Biochemist: The target is bacterial large ribosomal subunit protein bL17: MRHKVKRKKLNMQRDHRKALLRNLATSIILFENVKTTSAKAKQVRPIVERLITKAKTKDTVTAIRQIERVVFDDKAGKKLIEVLKDRYKDRPGGYTRIIKLGHRAGDAAEMVQIQLV

The starting minibinder is: GKVAELFKRFVEEFLEEVGDEEFAEYMYENAEEMLQEYKDQFGGPDDEEAIRSFVKRQVKYNLKKVEEERRRQQ

Predicted structure:
């Protein structure tokens, strides 16, 4: 249908943002220290924290299944289960820190560094 | 620059593998934001494998969302 292709063919701008956030969450898990905009960091923080909580609180099979719905990177999924679960076993929450870095050139977006603690 | 060229090359390669022109148009419309995110996160190194891995994840995440949206609209 040609009309499905016009304005509504892929009305996915919100979903593109969500995809960016999931990739950012993957980067935070893998590299533990990344720079991004303040807005994206605030949006991704709960995603990352919930992933770590799932790794800590669910049985391994359930945790893997739930993590794979969010993170499409095998290395990141394994790291959550094999490394981060144990690292944060005694910490009840607050697994991320945001550090302000000032403004990016060009559009002056507020930049931050988001880290695993 | 070289990073932008590699980025666009890998986007095209993965989109050809997918073989979905409507999805390809969607990804091309968003390619500059994806490139900016790579530059923000890592400083934009011209590391071919890092760029390829980042682009591959972006394509996979977006394809999943588009397929889910198509099912809801069917």
């Amino acid at each position: 249908m040609r009309h499905k292709v016009k304005r509504k063919k892929l009305n996915m701008q919100r979903d593109h943002r969500k995809a960016l956030l999931r990739n950012l969450a993957t980067s935070i898990i893998l590299f533990e220290n990344v720079k991004t905009t303040s807005a994206k960091a605030k949006q991704v923080r709960p995603i990352v924290e919930r992933l770590i909580t799932k790794a800590k609180t669910k049985d391994t099979v359930t945790a893997i299944r739930q993590i794979e719905r969010v993170v499409f990177d095998d290395k990141a999924g394994k790291k959550l289960i094999e490394v981060l679960k144990d690292r944060y076993k005694d910490r009840p929450g607050g697994y991320t820190r945001i550090i302000k870095l000032g403004h990016r050139a060009g559009d002056a977006a507020e930049m931050v560094q988001i880290q695993l603690v | 620059g070289k990073v932008a060229e590699l980025f666009k090359r890998f986007v095209e390669e993965f989109l050809e593998e997918v073989g979905d022109e409507e999805f390809a148009e969607y990804m091309y419309e968003n390619a500059e934001e994806m490139l900016q995110e790579y530059k923000d996160q890592f400083g934009g190194p011209d590391d071919e494998e890092a760029i390829r891995s980042f682009v591959k994840r972006q394509v996979k995440y977006n394809l999943k969302k588009v397929e889910e949206e198509r099912r809801r609209q069917q």

All structures and outcomes here are computed, not measured.

Is glutamate in place of both binder Asp40 and Gln41 a predicted improvement?

Structural biologist: No, a large step backward. Asp40 pairs with target Arg104, while Gln41 nestles against target Leu24 and Val34 and hydrogen-bonds to Ser27. The variant has no reliable placement, perhaps because a charge suits those nonpolar neighbors poorly.

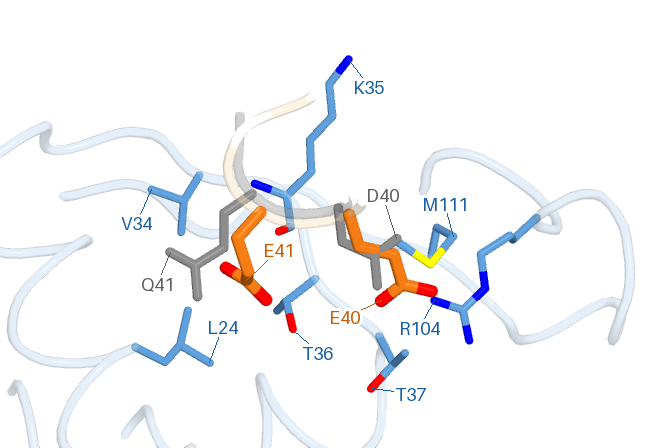
Glutamates replace Asp40 and Gln41 near target Leu24, Val34 and Arg104, with old side chains gray, new ones orange and target residues blue. In every panel, a dashed line is a polar contact in that particular model; only those that persist from model to model count as bonds in the text.

Biochemist: Would lysine in place of Glu22 and glutamine in place of Glu37 change predicted binding?

Structural biologist: Yes, it weakens greatly. Glu22 touches target Lys9, and Glu37 forms a salt bridge with target Lys40. Removing acids beside these lysines may explain why no convincing complex emerges.

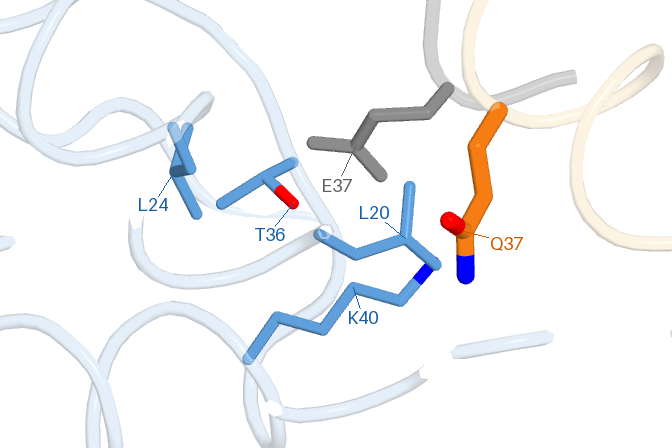
Glutamine replaces Glu37 near target Leu20, Thr36 and Lys40, overlaid on the earlier pose.

Biochemist: How would you rate alanine in place of Lys60 with glutamate in place of Gln73?

Structural biologist: Better by prediction, so this becomes the baseline. Both positions only graze the target, before and after. Binder Glu22 gains a salt bridge with target Lys8, but other contacts disappear, leaving the gain unexplained.

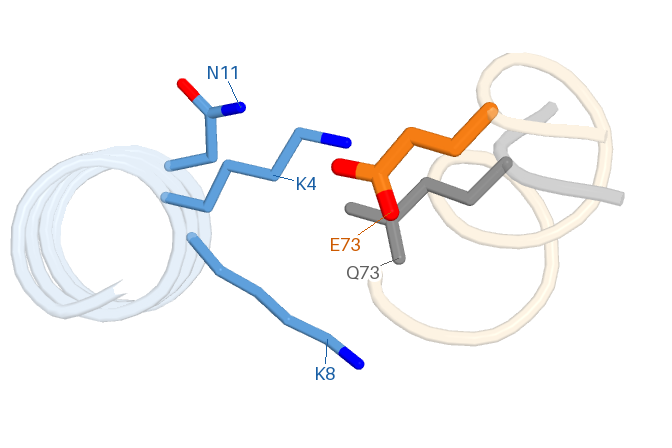
Glutamate replaces Gln73 near target Lys8 and Asn11.

Biochemist: Does glutamine in place of Glu29 with tyrosine in place of Glu33 retain less predicted affinity?

Structural biologist: Yes, far less. Glu29 is peripheral, but Glu33 lies against target His16 and Leu20 and pairs with Lys40. The variant cannot be placed confidently, plausibly because tyrosine adds bulk and removes that charge.

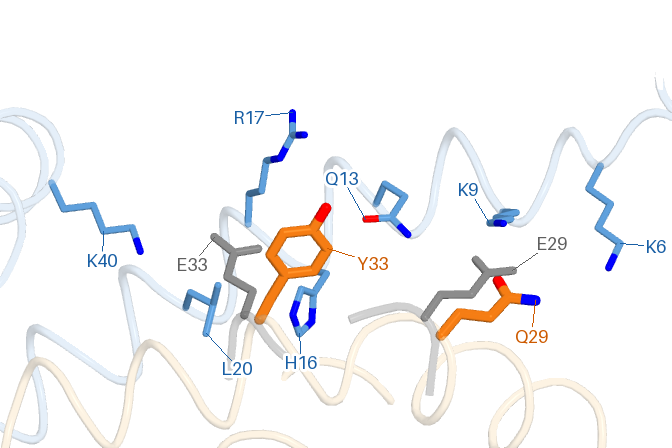
Glutamine replaces Glu29 and tyrosine replaces Glu33 near target Lys9, His16 and Lys40.

Biochemist: Is glutamate in place of Asn62 with arginine in place of Glu69 a predicted improvement?

Structural biologist: Yes, a large one, and both mutations carry forward. Glu62 keeps asparagine's contact with target Ala19 and adds a hydrogen bond to His16. Arg69 turns repulsion from target Asp15 into a salt bridge, though the reverse happens with target Arg14. Either mutation could drive the gain.

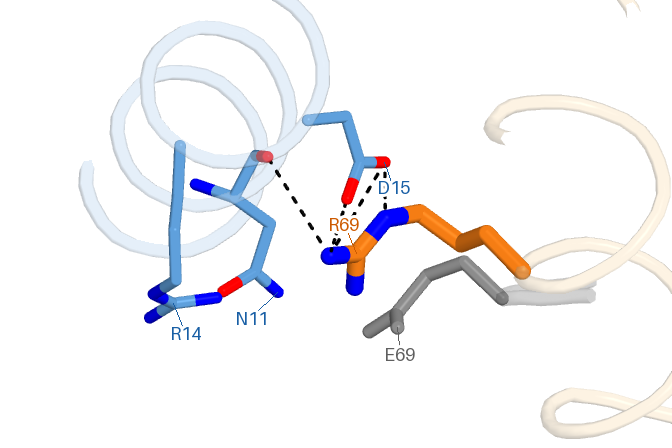
Arginine replaces Glu69 near target Asn11, Arg14 and Asp15.

Biochemist: Would asparagine in place of both Gln41 and Lys64 alter modelled binding?

Structural biologist: Yes, it becomes much weaker. The shorter Asn41 hydrogen-bonds to target Thr36 instead of Ser27 and the Lys35 backbone, and position 64 loses target Phe72. The binder shifts, suggesting that side-chain reach matters.

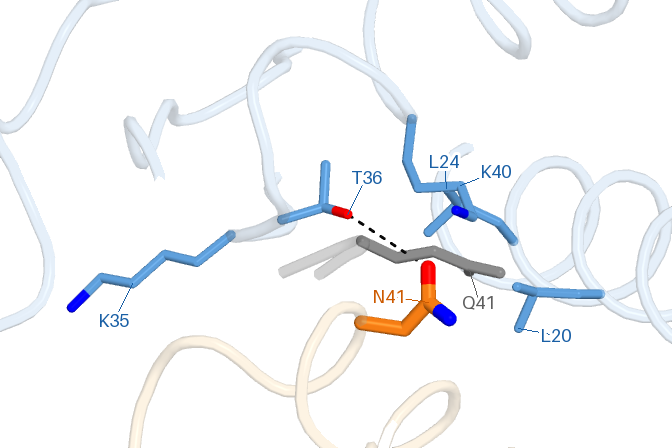
Asparagine replaces Gln41 near target Leu24 and Thr36, with the old binder overlaid on the new pose.

Biochemist: Better, worse or tied: proline in place of Gln36 with threonine in place of Glu62?

Structural biologist: Far worse, by prediction. Position 36 loses target Arg104, and Thr62 keeps the hydrogen bond to target His16 but not the packing. The binder moves, possibly because proline distorts its helix.

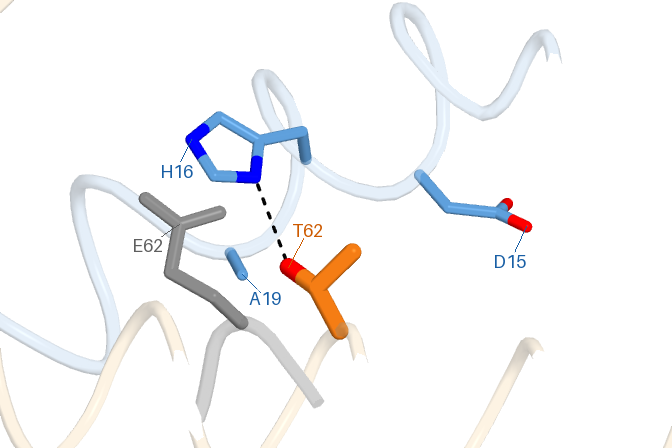
Threonine replaces Glu62 near target His16 and Ala19.

Biochemist: Does glutamine in place of Glu37 with threonine in place of Phe54 lower expected affinity?

Structural biologist: Yes, sharply. Thr54 preserves a backbone hydrogen bond to target Asn23, but Gln37 loses the hydrogen bond to target Thr36 and the Lys40 salt bridge, and the binder repositions. Charge at 37 again seems valuable, though losing the ring may contribute.

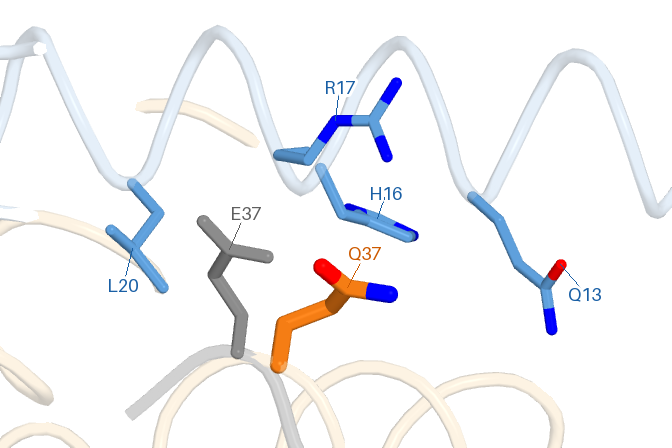
Glutamine replaces Glu37 near target His16 and Leu20, with the old binder overlaid on the new pose.

Biochemist: Is lysine in place of Gln36 with aspartate in place of Phe54 predicted to beat the baseline?

Structural biologist: No, it falls far behind. Gln36 touches target Arg104, which might repel lysine. Phe54 meets target Asn23 through its own backbone, so aspartate might instead disturb the binder's fold. No dependable arrangement emerges to check either idea.

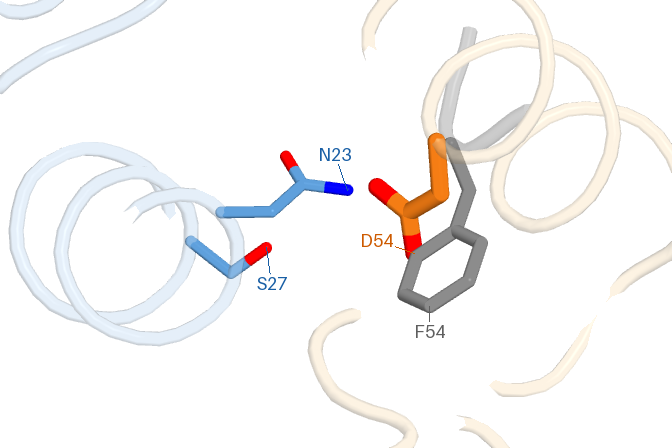
Aspartate replaces Phe54 near target Asn23 and Ser27.

Biochemist: Would phenylalanine in place of Tyr26 and leucine in place of Tyr61 change computed binding?

Structural biologist: Yes, it weakens. Most packing survives, but position 26 loses its hydrogen bond to the target's His16 backbone, and 61 loses those to target Thr26 and the Phe72 backbone. One or both hydroxyls probably matter.

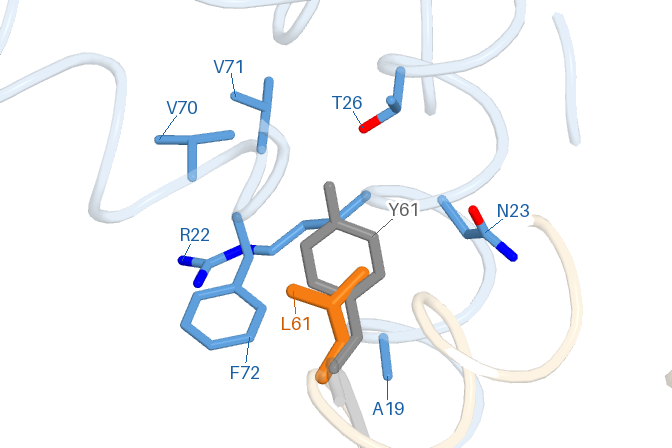
Leucine replaces Tyr61 near target Asn23, Thr26 and Phe72.

Biochemist: How does a round with lysine in place of Asp40 and glycine in place of Lys64 rate?

Structural biologist: Much worse in the predictions. Lys40 on the binder touches target Thr37 and forfeits aspartate's salt bridge with Arg104, while Gly64 loses target Phe72. Charge reversal and a more flexible helix could both underlie the accompanying shift in pose.

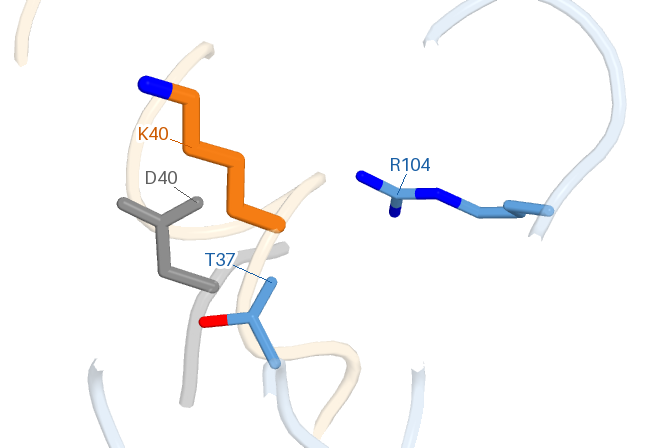
Lysine replaces Asp40 near target Thr37 and Arg104, with the old binder overlaid on the new pose.

Biochemist: Does lysine in place of Ala60 with alanine in place of Lys65 retain less predicted affinity?

Structural biologist: No, about the same, so the baseline stays. Lys60 hydrogen-bonds to the target's Phe72 backbone, and Ala65 removes a positive charge beside target Lys18 and Arg22, which now pair with binder Glu68. Losses elsewhere, including binder Glu37 against target Leu20, may offset this.

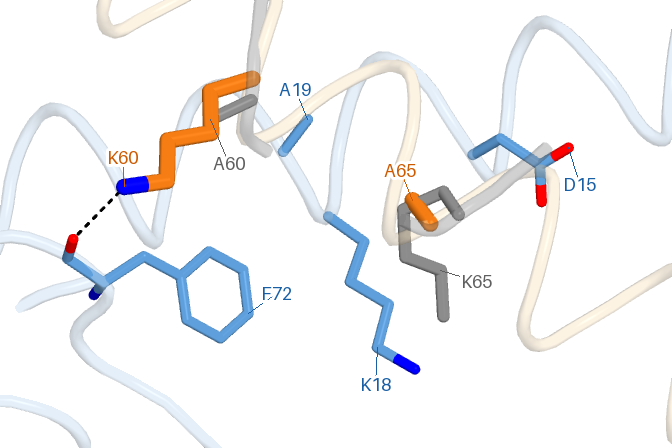
Lysine replaces Ala60 and alanine replaces Lys65 near target Asp15, Lys18 and Phe72.

Biochemist: Is isoleucine in place of Met34 with phenylalanine in place of Lys64 a predicted improvement?

Structural biologist: Yes, and it becomes the baseline. Ile34 rests against target His16, which methionine only brushes. Phe64 keeps the contact with target Phe72 and adds Arg22. Fuller packing at either site may be responsible.

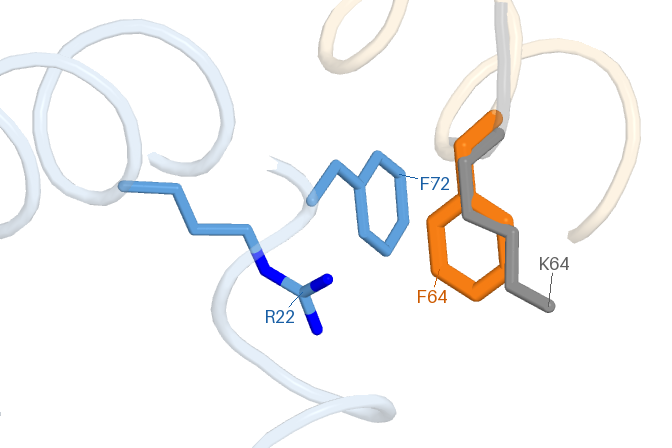
Phenylalanine replaces Lys64 near target Arg22 and Phe72.

Biochemist: Would serine in place of Glu37 and glutamine in place of Glu62 affect expected binding?

Structural biologist: Yes, it drops steeply. Gln62 keeps glutamate's contacts with target His16 and Ala19, whereas the short Ser37 loses target Thr36 and Lys40 and scarcely reaches Leu20. That points toward position 37 without isolating it.

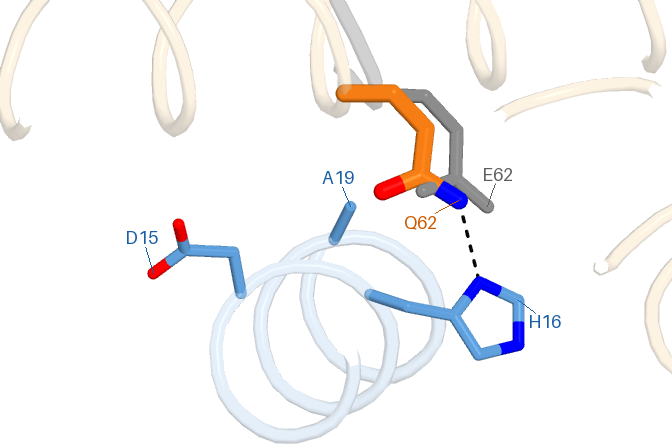
Glutamine replaces Glu62 near target His16 and Ala19.

Biochemist: Better, worse or tied: proline in place of Glu37 with glutamate in place of Asp40?

Structural biologist: Predicted to be far worse. The original acids pair with target Lys40 and Arg104, and the variant finds no trustworthy fit. Proline removes one charge and may bend the helix, while the longer glutamate may misplace the other.

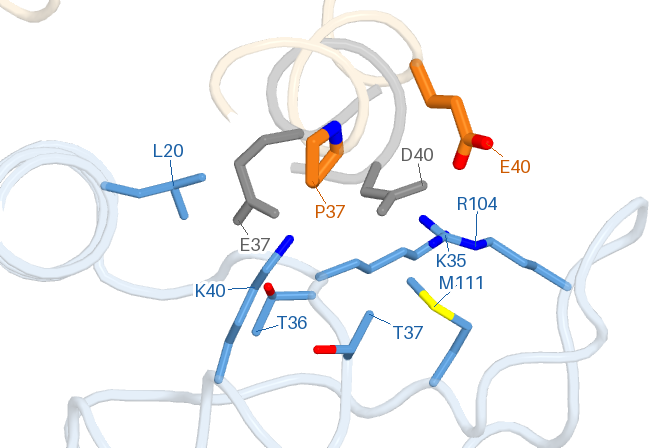
Proline replaces Glu37 and glutamate replaces Asp40 near target Lys40 and Arg104, overlaid on the earlier pose.

Biochemist: Does methionine in place of Tyr61 with tyrosine in place of Phe64 reduce modelled affinity?

Structural biologist: Yes, it does. Met61 preserves the packing but loses the hydrogen bonds to target Thr26 and Phe72, and Tyr64 loses target Arg22. As with leucine, packing alone at 61 seems not to match tyrosine.

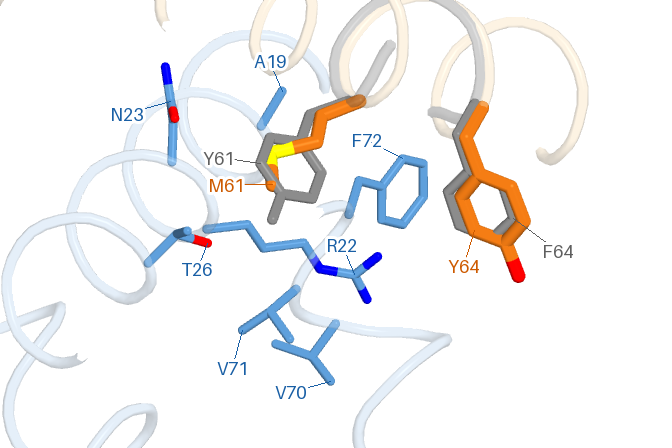
Methionine replaces Tyr61 and tyrosine replaces Phe64 near target Arg22, Thr26 and Phe72.

Biochemist: Is valine in place of Gln58 with proline in place of Lys65 expected to improve on the baseline?

Structural biologist: No, it is a major predicted setback. Valine cannot make glutamine's hydrogen bond to target Asn23, and Pro65 loses target Asp15, Lys18 and Ala19. Since alanine at 65 appears tolerated, helix disruption or the missing hydrogen bond is the likelier cause.

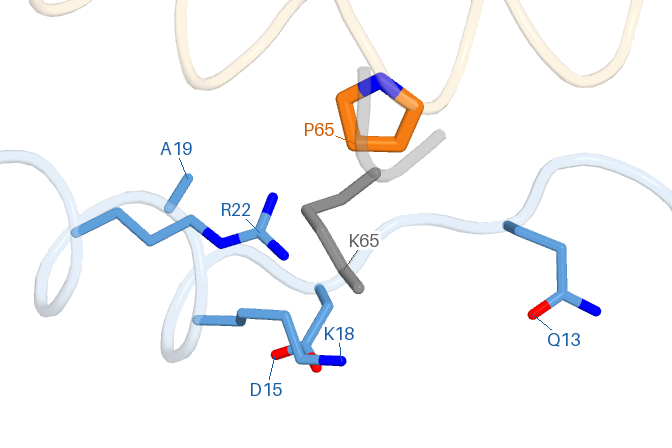
Proline replaces Lys65 near target Asp15, Lys18 and Ala19.

Biochemist: Would arginine in place of Glu33 and histidine in place of Glu62 change predicted binding?

Structural biologist: Yes, it is far weaker. Both glutamates hydrogen-bond to target His16, and Glu33 also pairs with target Lys40. The variant's placement is uncertain, perhaps through repulsion from that lysine or crowding around His16.

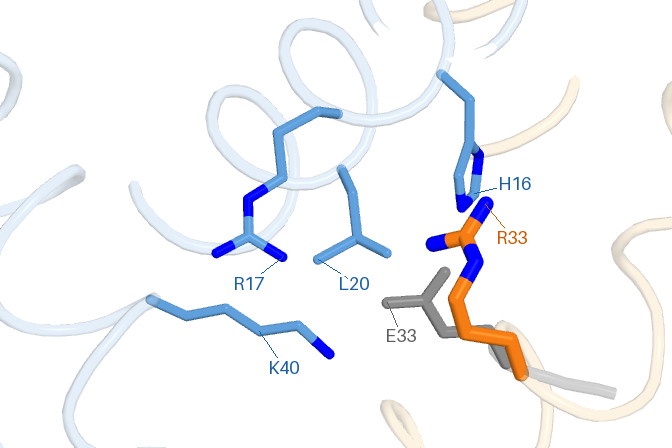
Arginine replaces Glu33 near target His16, Leu20 and Lys40, overlaid on the earlier pose.

Biochemist: Which design comes out best overall?

Structural biologist: The one carrying Ile34, Ala60, Glu62, Phe64, Arg69 and Glu73. It is predicted to be far better than the start, with a confidently modelled interface.

Its sequence is: GKVAELFKRFVEEFLEEVGDEEFAEYMYENAEEILQEYKDQFGGPDDEEAIRSFVKRQVAYELFKVEERRRREQ

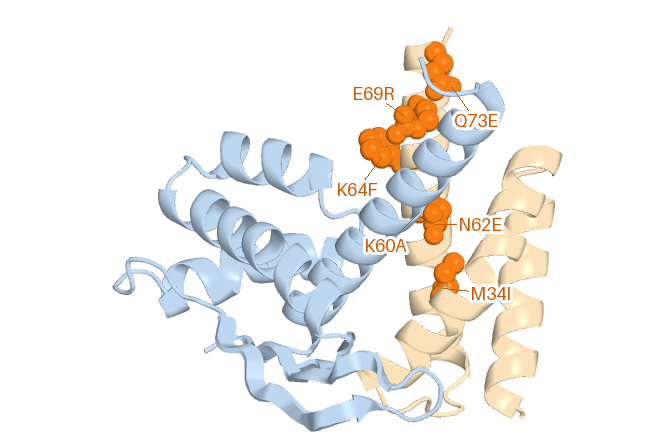
The final complex shows the target in pale blue and the binder in pale orange, with side chains that differ from the start as orange spheres.

Biochemist: What does this target want from a binder?

Structural biologist: The mutations come in pairs, so individual roles are inferred, but the predictions favor two contact helices. One presents acids: Glu33 and Glu37 toward target Lys40, and Asp40 toward target Arg104. It also needs the long, neutral Gln41 beside target Leu24 and Ser27, and does well with Tyr26 and Ile34 against target His16.

On the other helix, they favor Tyr61 for both packing and hydrogen bonding, Gln58 toward target Asn23, Glu62 at target His16, Phe64 against target Arg22 and Phe72, and Arg69 near target Asp15. Binder positions 60 and 65 seem to accept either lysine or alanine.

They disfavor neutralizing or reversing the interface acids, shortening or charging Gln41, stripping the hydroxyls from Tyr26 and Tyr61, and putting proline into either helix.